# Reading a minibinder's interface with ribosomal protein S6

The target is the chloroplastic 30S ribosomal protein S6 from Bacillariophyta.

Target sequence: MVFYECLMTAKNTAHYNNLTALMKDISLKIVNNGGIVRSIQNHGVRQLPHRFRAKYADREGNRYYEKGRFVSVFYDASPGIMRQVEGILNLDEQILRNTHLKGRNKFMDVNNVREAKNPYIQEILQEDERSGAN

Starting binder sequence: PSYEELKQRIKEAHDNKDYKELNMAMMAFHPAGKAMMRRLAKAGDFKRLRKLRKDRLKFMRKYGEPMINYLLRKQGLDPPSDDDNQ

Predicted starting complex, target first:
């Protein structure tokens, strides 16, 4: 089993019901094949660095998106199951991009917006980071 | 924590609708099952290894969906649910 982060960019217009169904579908595939889903993170809608092209135009003719919803699924699975998840996401109309990353929670640390300036530099300079109220 | 102890924790958490505990127990259950499978493989006990693998998958399948629903709800990705529809 390998630990993955799957970072997805969905259309900002994606309906929540459809996105939820997709997240559940891939999560059940992982669990039904002996893996485990550790966390799902909805990072919200964000401005994209450049417009992203969808596979198909929507019903109004729009194919390009300047905003996207970022979602991460953190899970343990075999590489074979990861490739099947990747294939599902590659075919789904709601997903503009998807990327699998191995082994580390680095993007969660960087994507924690309250500690956005908090890699090493904020650790030495500021006392509020890592205070983690627990 | 033993494999069987974690199965009981999962059952109790599910019965009590304690989805935080369910998630924690399932996260511990995964490596505990793998450790047992590794021990059986080293012992060459492939019959018990197959049975353990099947039992583990059945258990993960039964309790995995409630856990996934919890993870989605936490993120504002509310899954379709009989409780929420009615």
């Amino acid at each position: 089993m390998v630990f993955y982060e799957c970072l997805m960019t969905a259309k900002n217009t994606a309906h929540y019901n459809n996105l939820t169904a997709l997240m559940k579908d891939i999560s059940l595939k992982i669990v039904n094949n002996g893996g485990i889903v550790r966390s799902i993170q909805n990072h919200g809608v964000r401005q994209l660095p450049h417009r992203f092209r969808a596979k198909y135009a929507d019903r109004e003719g729009n194919r390009y998106y300047e905003k996207g919803r970022f979602v991460s699924v953190f899970y343990d699975a075999s590489p074979g199951i990861m490739r099947q998840v990747e294939g599902i996401l590659n075919l789904d109309e709601q997903i503009l991009r998807n990327t699998h990353l191995k082994g580390r929670n680095k993007f969660m640390d960087v994507n924690n917006v309250r500690e956005a300036k908090n890699p090493y530099i904020q650790e030495i300079l500021q006392e509020d980071e890592r205070s983690g109220a627990n | 924590p033993s494999y069987e102890e974690l199965k009981q924790r999962i059952k109790e958490a599910h019965d009590n609708k304690d989805y935080k505990e369910l998630n924690m127990a399932m996260m511990a259950f995964h490596p505990a099952g793998k450790a047992m499978m590794r021990r059986l493989a080293k012992a060459g006990d492939f019959k018990r290894l197959r049975k353990l693998r099947k039992d583990r998958l059945k258990f993960m399948r039964k309790y995995g969906e409630p856990m996934i629903n919890y993870l989605l709800r936490k993120q504002g990705l509310d899954p379709p649910s009989d409780d929420d529809n009615q």

Every structure and every effect on binding here is a computer prediction, and none has been measured.

## The binder's helices and trailing loop

Q: In step 1, is the binder mutation pair H30Y/G64P predicted to raise, lower or preserve binding?

A: It lowers predicted binding, so the starting sequence remains the working design. In helix 2, H30 rests against the target's I36, whereas Y30 lies against the target's G34. In helix 3, P64 makes fuller contact with target V31 than glycine does, but the binder shifts and loses contacts with target I36, V37 and I40. Proline tends to distort helices, though either mutation could be responsible.

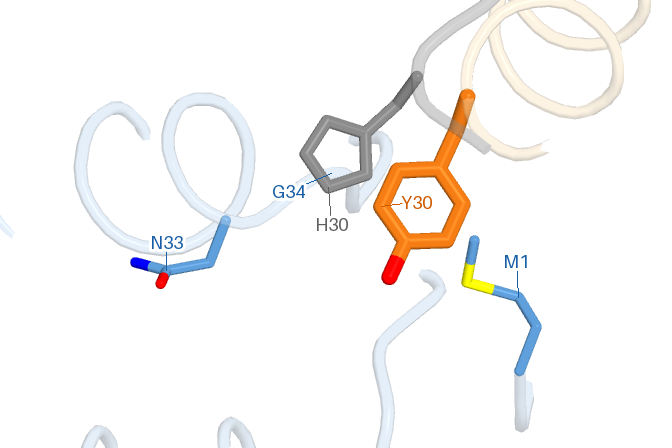
H30Y is shown near target M1, N33 and G34, with the old side chain gray, the new one orange and the target's residues blue. In every panel, a dashed line is a polar contact in that particular model; the text counts only contacts that most of the models share.

Q: For step 2, would ordering M60Y/L72D be expected to give me a better binder?

A: No, a far worse one is predicted, and the pair is dropped. In helix 3, M60 touches target I36, and L72 nestles among target M23, K24 and I40. The variant cannot be placed reliably, so its contacts are unknown. Burying a charged aspartate in a leucine's largely greasy site is probably costly, although the bulkier Y60 may contribute.

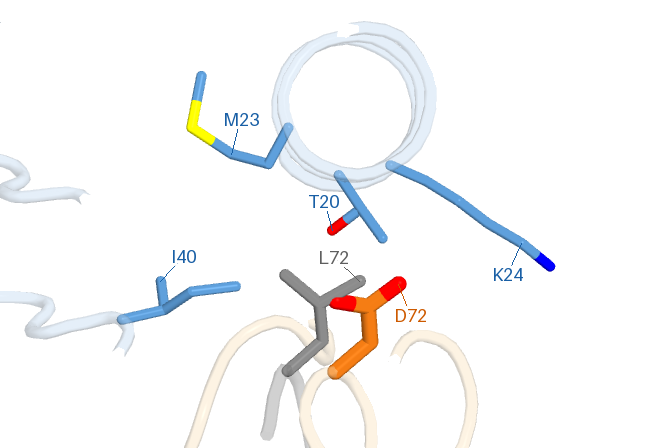
L72D is overlaid on the earlier design's pose, beside target T20, M23, K24 and I40.

Q: In step 3, is predicted binding impaired by K34M/D78M?

A: Not at all; it is predicted to improve, and both mutations enter the working design. Position 34 in helix 2 keeps its contact with target M1, while loop residue M78 settles against target T20, which D78 only grazes. The binder shifts, gaining a hydrogen bond from R56 to the target's G34 backbone and losing Q75's bond to target I40 and L77's contact with target Y16. Nonpolar side chains may suit these spots better than charges, but neither mutation can be credited alone.

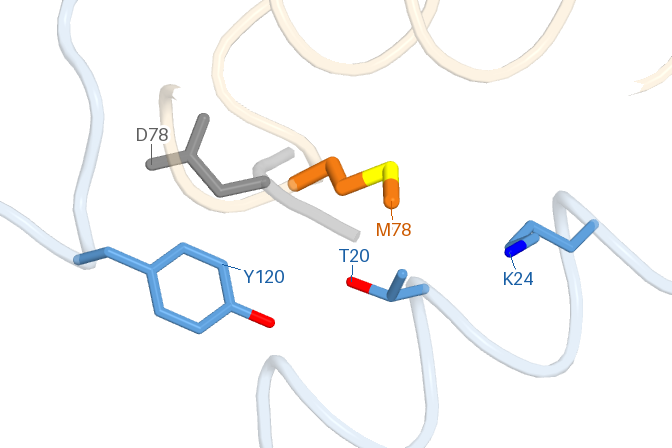
D78M is shown with target T20, K24 and Y120.

Q: Does K20L, in step 4, raise, lower or preserve modelled binding?

A: It lowers modelled binding, so K20 stays. Neither lysine nor leucine at this helix 2 position makes lasting contact with the target. The binder's placement changes, but the contacts do not explain the loss.

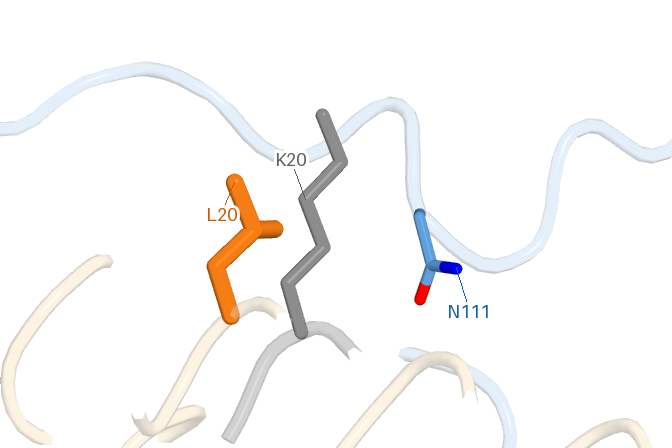
K20L is shown with target N111.

## Around the target's G34 loop and the adjoining strand

Q: Should I expect a better binder if I order H30Q/E65D in step 5?

A: No, expect a worse one; neither mutation is kept. Q30 still touches target I36. In helix 3, D65 retains the salt bridge to target K24, but the shorter side chain no longer reaches target L28. Elsewhere, M34 leaves target M1 and M60 moves from target I36 to G34, while M26 and K74 pick up target I36 and E115, respectively. This step alone cannot say which mutation costs more.

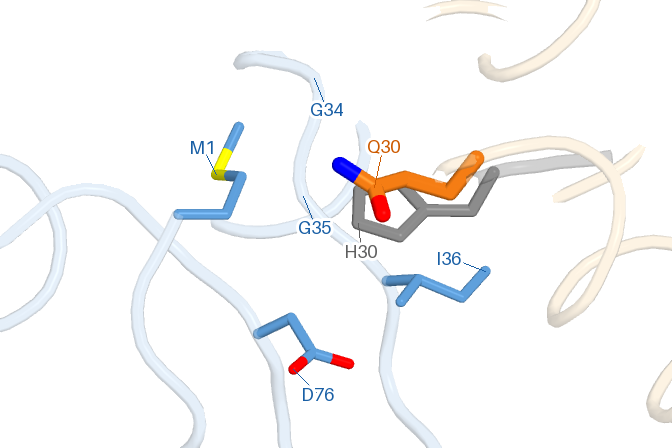
H30Q appears among target M1, G34, G35, I36 and D76.

Q: Does R56F impair computed binding in step 6?

A: No, computed binding is enhanced, and R56F joins the working design. This helix 3 position trades a hydrogen bond to the target's G34 backbone for packing against the same residue. Glycine leaves its backbone exposed, which may suit a flat aromatic ring. The benefit could also come from the accompanying shift: H30 now hydrogen-bonds to target G34, the G76 backbone bonds to target Y16, and I68 exchanges target L28 for V37.

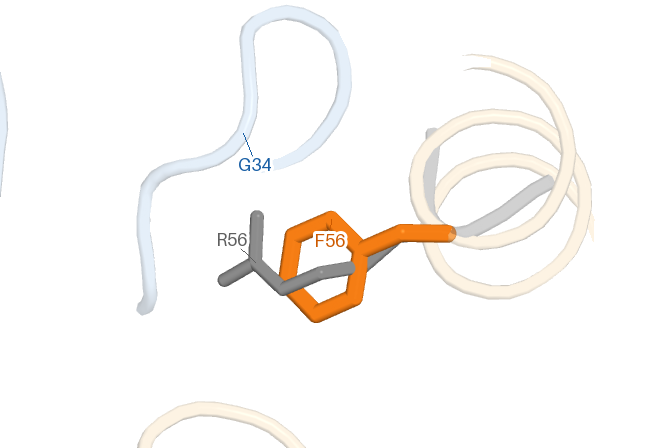
R56F is shown beside target G34.

Q: In step 7, does L71R/K74H raise, lower or preserve predicted binding?

A: It lowers predicted binding, and the pair is set aside. In helix 3, L71 lies against the target's nonpolar V37 and I40. R71 instead hydrogen-bonds to the backbone of target V37 and R38 and forms a salt bridge with target E115. H74 brushes target I121, where K74 has no regular partner, and G76 loses its bond to target Y16. The new polar contacts may not repay the lost hydrophobic packing, though the mutations are not separated.

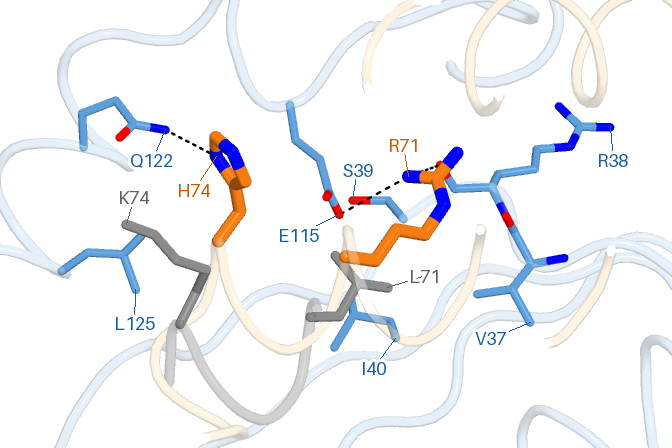
L71R/K74H is shown with target V37, R38, S39, I40, E115, Q122 and L125.

Q: Would ordering N23H/P79L in step 8 give me a better predicted binder than I have now?

A: Yes, a better one is predicted, and both mutations are carried forward. In helix 2, N23 has no lasting contact, whereas H23 hydrogen-bonds to the backbone of target V37 and R38. In the loop, L79 only skims target Y16, on which P79 rests, and elsewhere M27 loses target I36. Histidine's reach to the strand backbone is a plausible source of the gain, but this pair alone does not establish it.

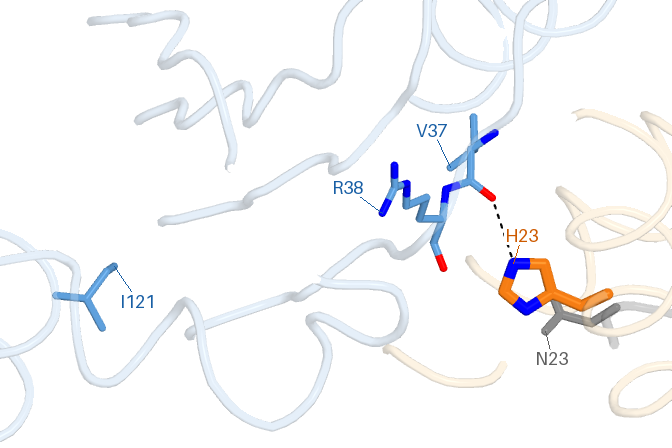
N23H is shown near target V37, R38 and I121.

## Along helix 3 and into the loop

Q: Is modelled binding impaired by M67F/Q75F in step 9?

A: Yes, it is predicted to suffer, so M67 and Q75 stay. F67 keeps target I36 and adds V31. F75 still lies against target I40 and Q41, but the hydrogen bonds between Q75 and target N42 disappear. The binder also shifts, and L77 leaves target V71. Losing the polar links to the strand may outweigh the added packing, although either ring could be a poor fit.

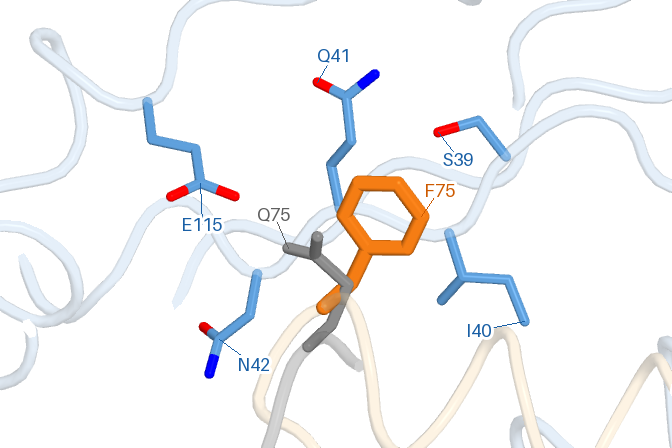
Q75F appears with target S39, I40, Q41, N42 and E115.

Q: In step 10, is K74E expected to raise, lower or preserve binding?

A: It is expected to preserve it, and the working design keeps K74. Neither side chain engages the target consistently, which probably explains why reversing the charge matters so little.

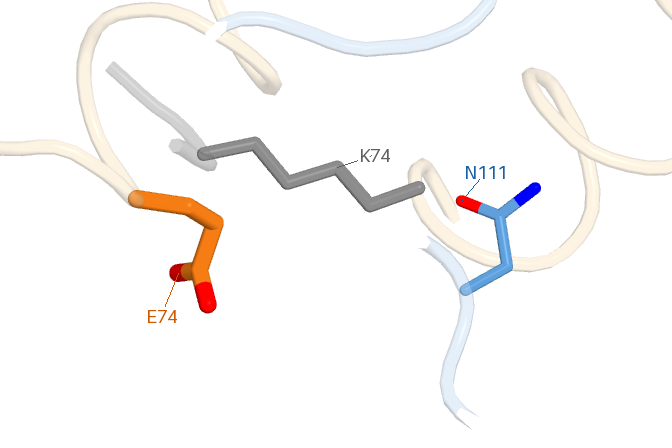
K74E is shown with target N111.

Q: If I order I68V/M78I in step 11, can I expect a better binder?

A: No, the prediction is an equivalent one, so neither is adopted. I68 touches target S27, V31 and V37, while the smaller V68 touches target K24, S27 and L28. M78 contacts target T20 and K24 and bonds through its backbone to target Y16; I78 only grazes target N17 and T20. Meanwhile, L77 moves from target N42 and V71 to T20. The rearranged packing may make up for what is lost.

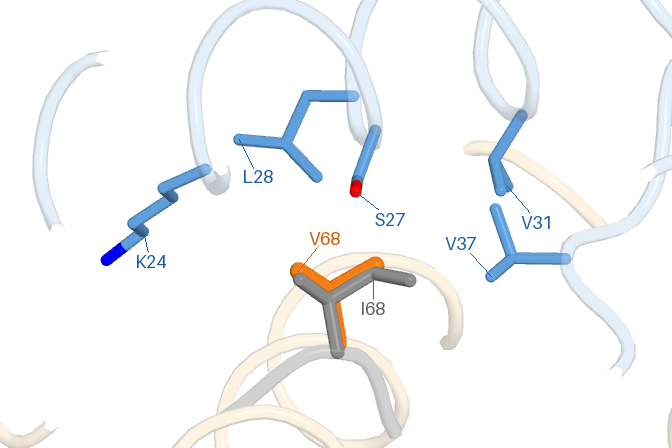
I68V is shown among target K24, S27, L28, V31 and V37.

Q: In step 12, does E65D on its own impair predicted binding?

A: No, predicted binding is preserved, and E65 stays. Aspartate gives up packing against target K24 but keeps the salt bridge, and the L79 backbone gains a hydrogen bond to target Y16. Either acid seems to serve. This points toward H30Q as the trouble in step 5, although the working design has changed since then.

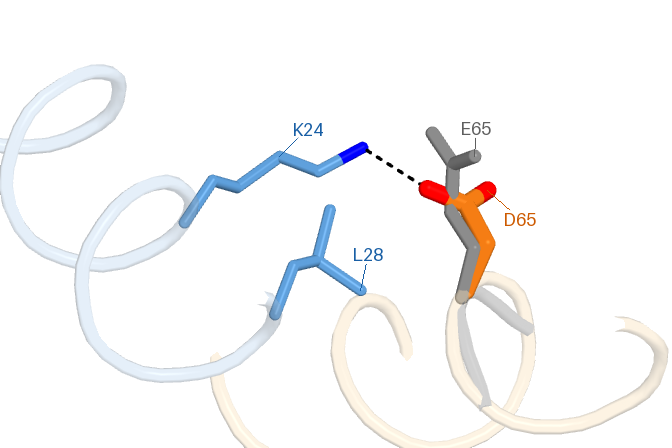
E65D is shown beside target K24 and L28.

## Across the face formed by helices 2 and 3

Q: Does H23W/G76T, in step 13, raise, lower or preserve computed binding?

A: It lowers computed binding and is not kept. W23 lies against target Y120, I121 and I124, giving up histidine's hydrogen bonds to target V37 and R38. In the loop, T76 makes only glancing contact with target Y16 and N42, as glycine does. The binder shifts, and I68 loses target V37. The bonds to the strand may be worth more than the new packing, though replacing a flexible glycine could also strain the loop.

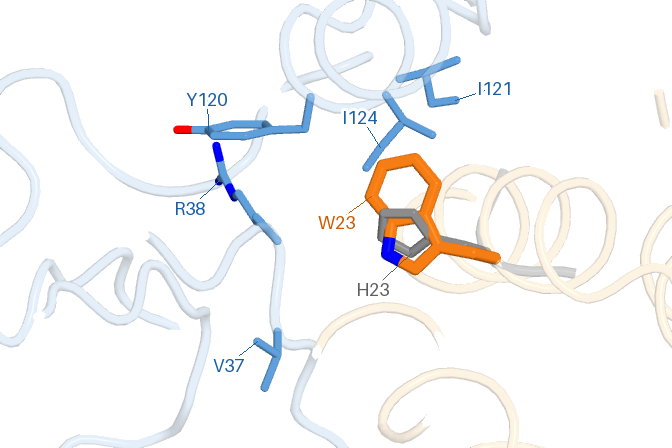
H23W appears with target V37, R38, Y120, I121 and I124.

Q: For step 14, would ordering R61Q be predicted to give me a better binder?

A: No, an equivalent one is predicted, so R61 remains. At this helix 3 position, both residues lean on target N32 and hydrogen-bond to its backbone. The positive charge appears dispensable when a neutral side chain can make the same contacts.

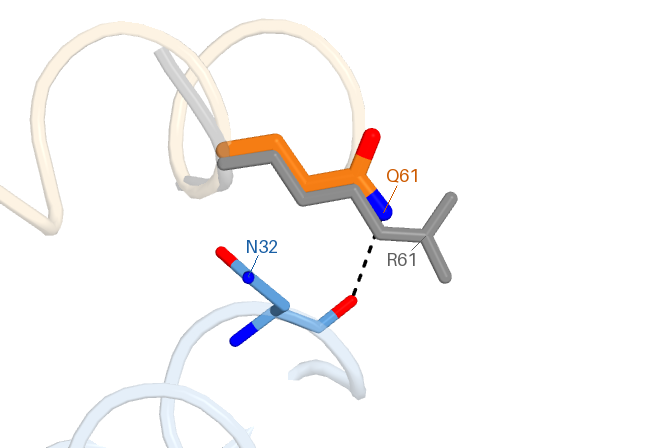
R61Q is shown beside target N32.

Q: Is binding expected to be impaired by M34V/L79N in step 15?

A: No, it is expected to hold, and the working design is unchanged. V34 touches target M1 as methionine does. N79 sits more fully against target Y16 than leucine and bonds to it through its backbone, while the binder shifts and L77 loses target V71. These gains and losses may cancel, or each may simply be small.

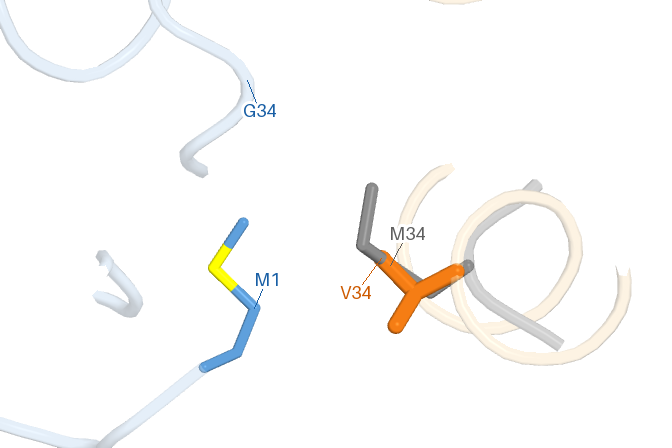
M34V is shown near target M1 and G34.

Q: In step 16, does L71Y/L72A raise, lower or preserve predicted binding?

A: It lowers predicted binding sharply, and both leucines stay. Together they cover target M23, K24, V37 and I40. Y71 finds no stable partner, and the small A72 scarcely reaches target T20. The binder shifts, with M60 moving from target V31 to I36 and L77 meeting target M23. Along with steps 2 and 7, this suggests that the leucines form a hydrophobic anchor, although neither is ever changed alone.

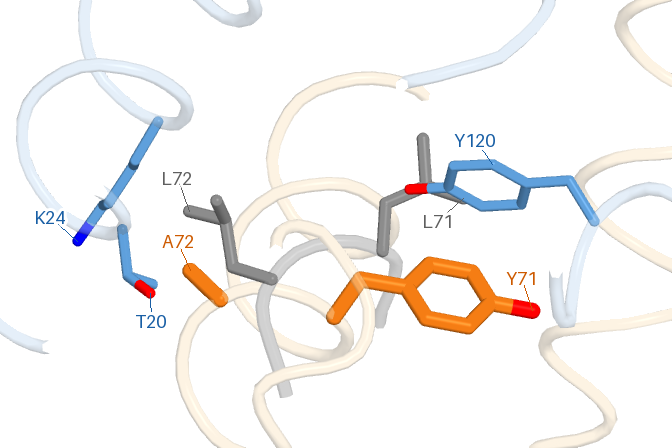
L71Y/L72A is shown with target T20, K24 and Y120.

Q: Should I expect a better binder from ordering R61Q/L79P in step 17?

A: No, expect an equivalent one; the pair is not adopted. Q61 again reproduces arginine's contacts with target N32. The restored P79 rests on target Y120 in place of leucine's light touch on target Y16, while K74 gains target E115 and L77 loses target V71. Since R61Q alone is neutral, undoing P79L seems to cost little, which suggests that N23H supplies the gain in step 8.

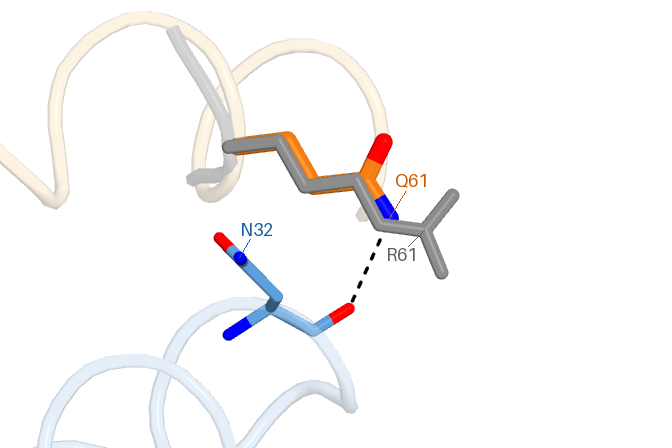
R61Q appears next to target N32.

Q: In step 18, does A32K/L79P impair modelled binding?

A: No, modelled binding is preserved, and the working design stands. Position 32 in helix 2 has no persistent target contact as alanine or lysine. P79 settles against target Y16, which leucine only skims, yet the pair brings no advantage. Position 79 again looks tolerant.

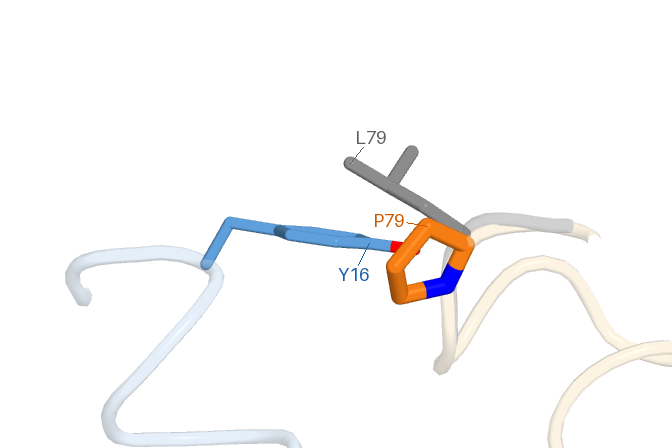
L79P is shown beside target Y16.

Q: Is M24R/I68V, in step 19, predicted to raise, lower or preserve binding?

A: It is predicted to preserve it, and neither mutation is taken up. Position 24 in helix 2 makes no lasting contact before or after. V68 keeps target S27 and exchanges target V31 and V37 for L28, while the L79 backbone gains a bond to target Y16. As in step 11, a smaller branched side chain seems to find adequate packing on the target's helix.

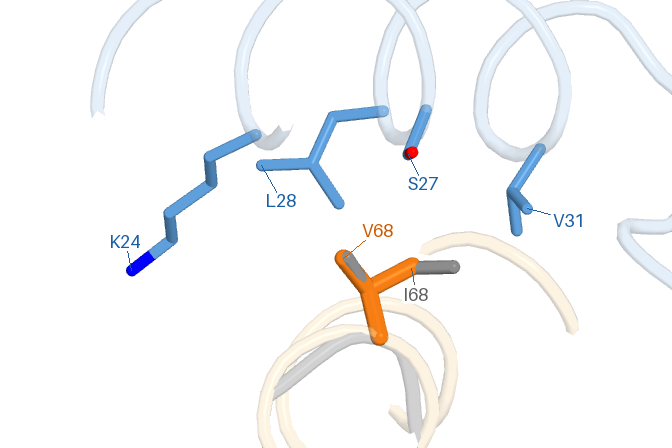
I68V appears with target K24, S27, L28 and V31.

## The interface as a whole

The top-ranked design is the working design from step 8, which carries N23H/K34M/R56F/D78M/P79L. It is predicted to bind far better than the start, and its interface is modelled with confidence.

Final binder sequence: PSYEELKQRIKEAHDNKDYKELHMAMMAFHPAGMAMMRRLAKAGDFKRLRKLRKDFLKFMRKYGEPMINYLLRKQGLMLPSDDDNQ

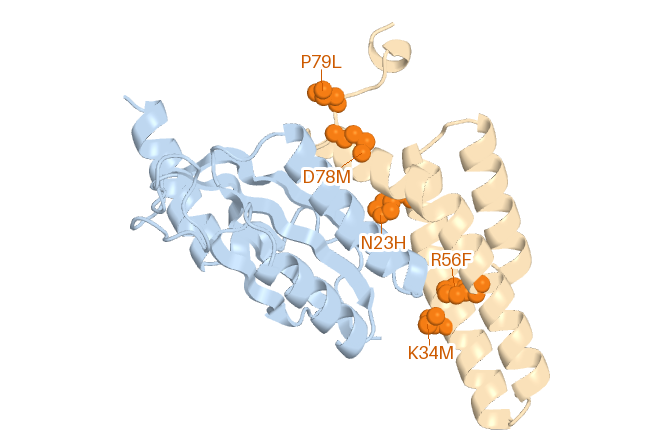
The whole final complex is shown with the target pale blue, the binder pale orange and the side chains that differ from the start as orange spheres.

The predictions favor a hydrophobic center on binder helix 3, laid across the target's helix at M23 to V31 and its strand residues I36, V37 and I40. Leucines at binder positions 71 and 72 appear central, supported by M67 and by isoleucine or valine at 68.

Around that center, they favor polar side chains that reach the target's backbone: H23 for target V37 and R38, H30 for target G34, Q75 for target N42, and arginine or glutamine at 61 for target N32. Either acid at 65 pairs with target K24. At the edges, they favor the methionine pair at 34 and 78 over the original charges, with valine at 34 and isoleucine at 78 tolerated in the combinations tried. Phenylalanine is favored at 56, although its contact with target G34 is not evident in the final model. Binder positions 24, 32 and 79 accept the changes tried, and 74 accepts a charge reversal.

The predictions disfavor variants that put charged or very differently sized residues at 71 and 72, replace H23, H30 or Q75, or place proline within helix 3, though each of these warnings rests on paired mutations. K20L is disfavored on its own, a reminder that a residue can matter without holding on to the target.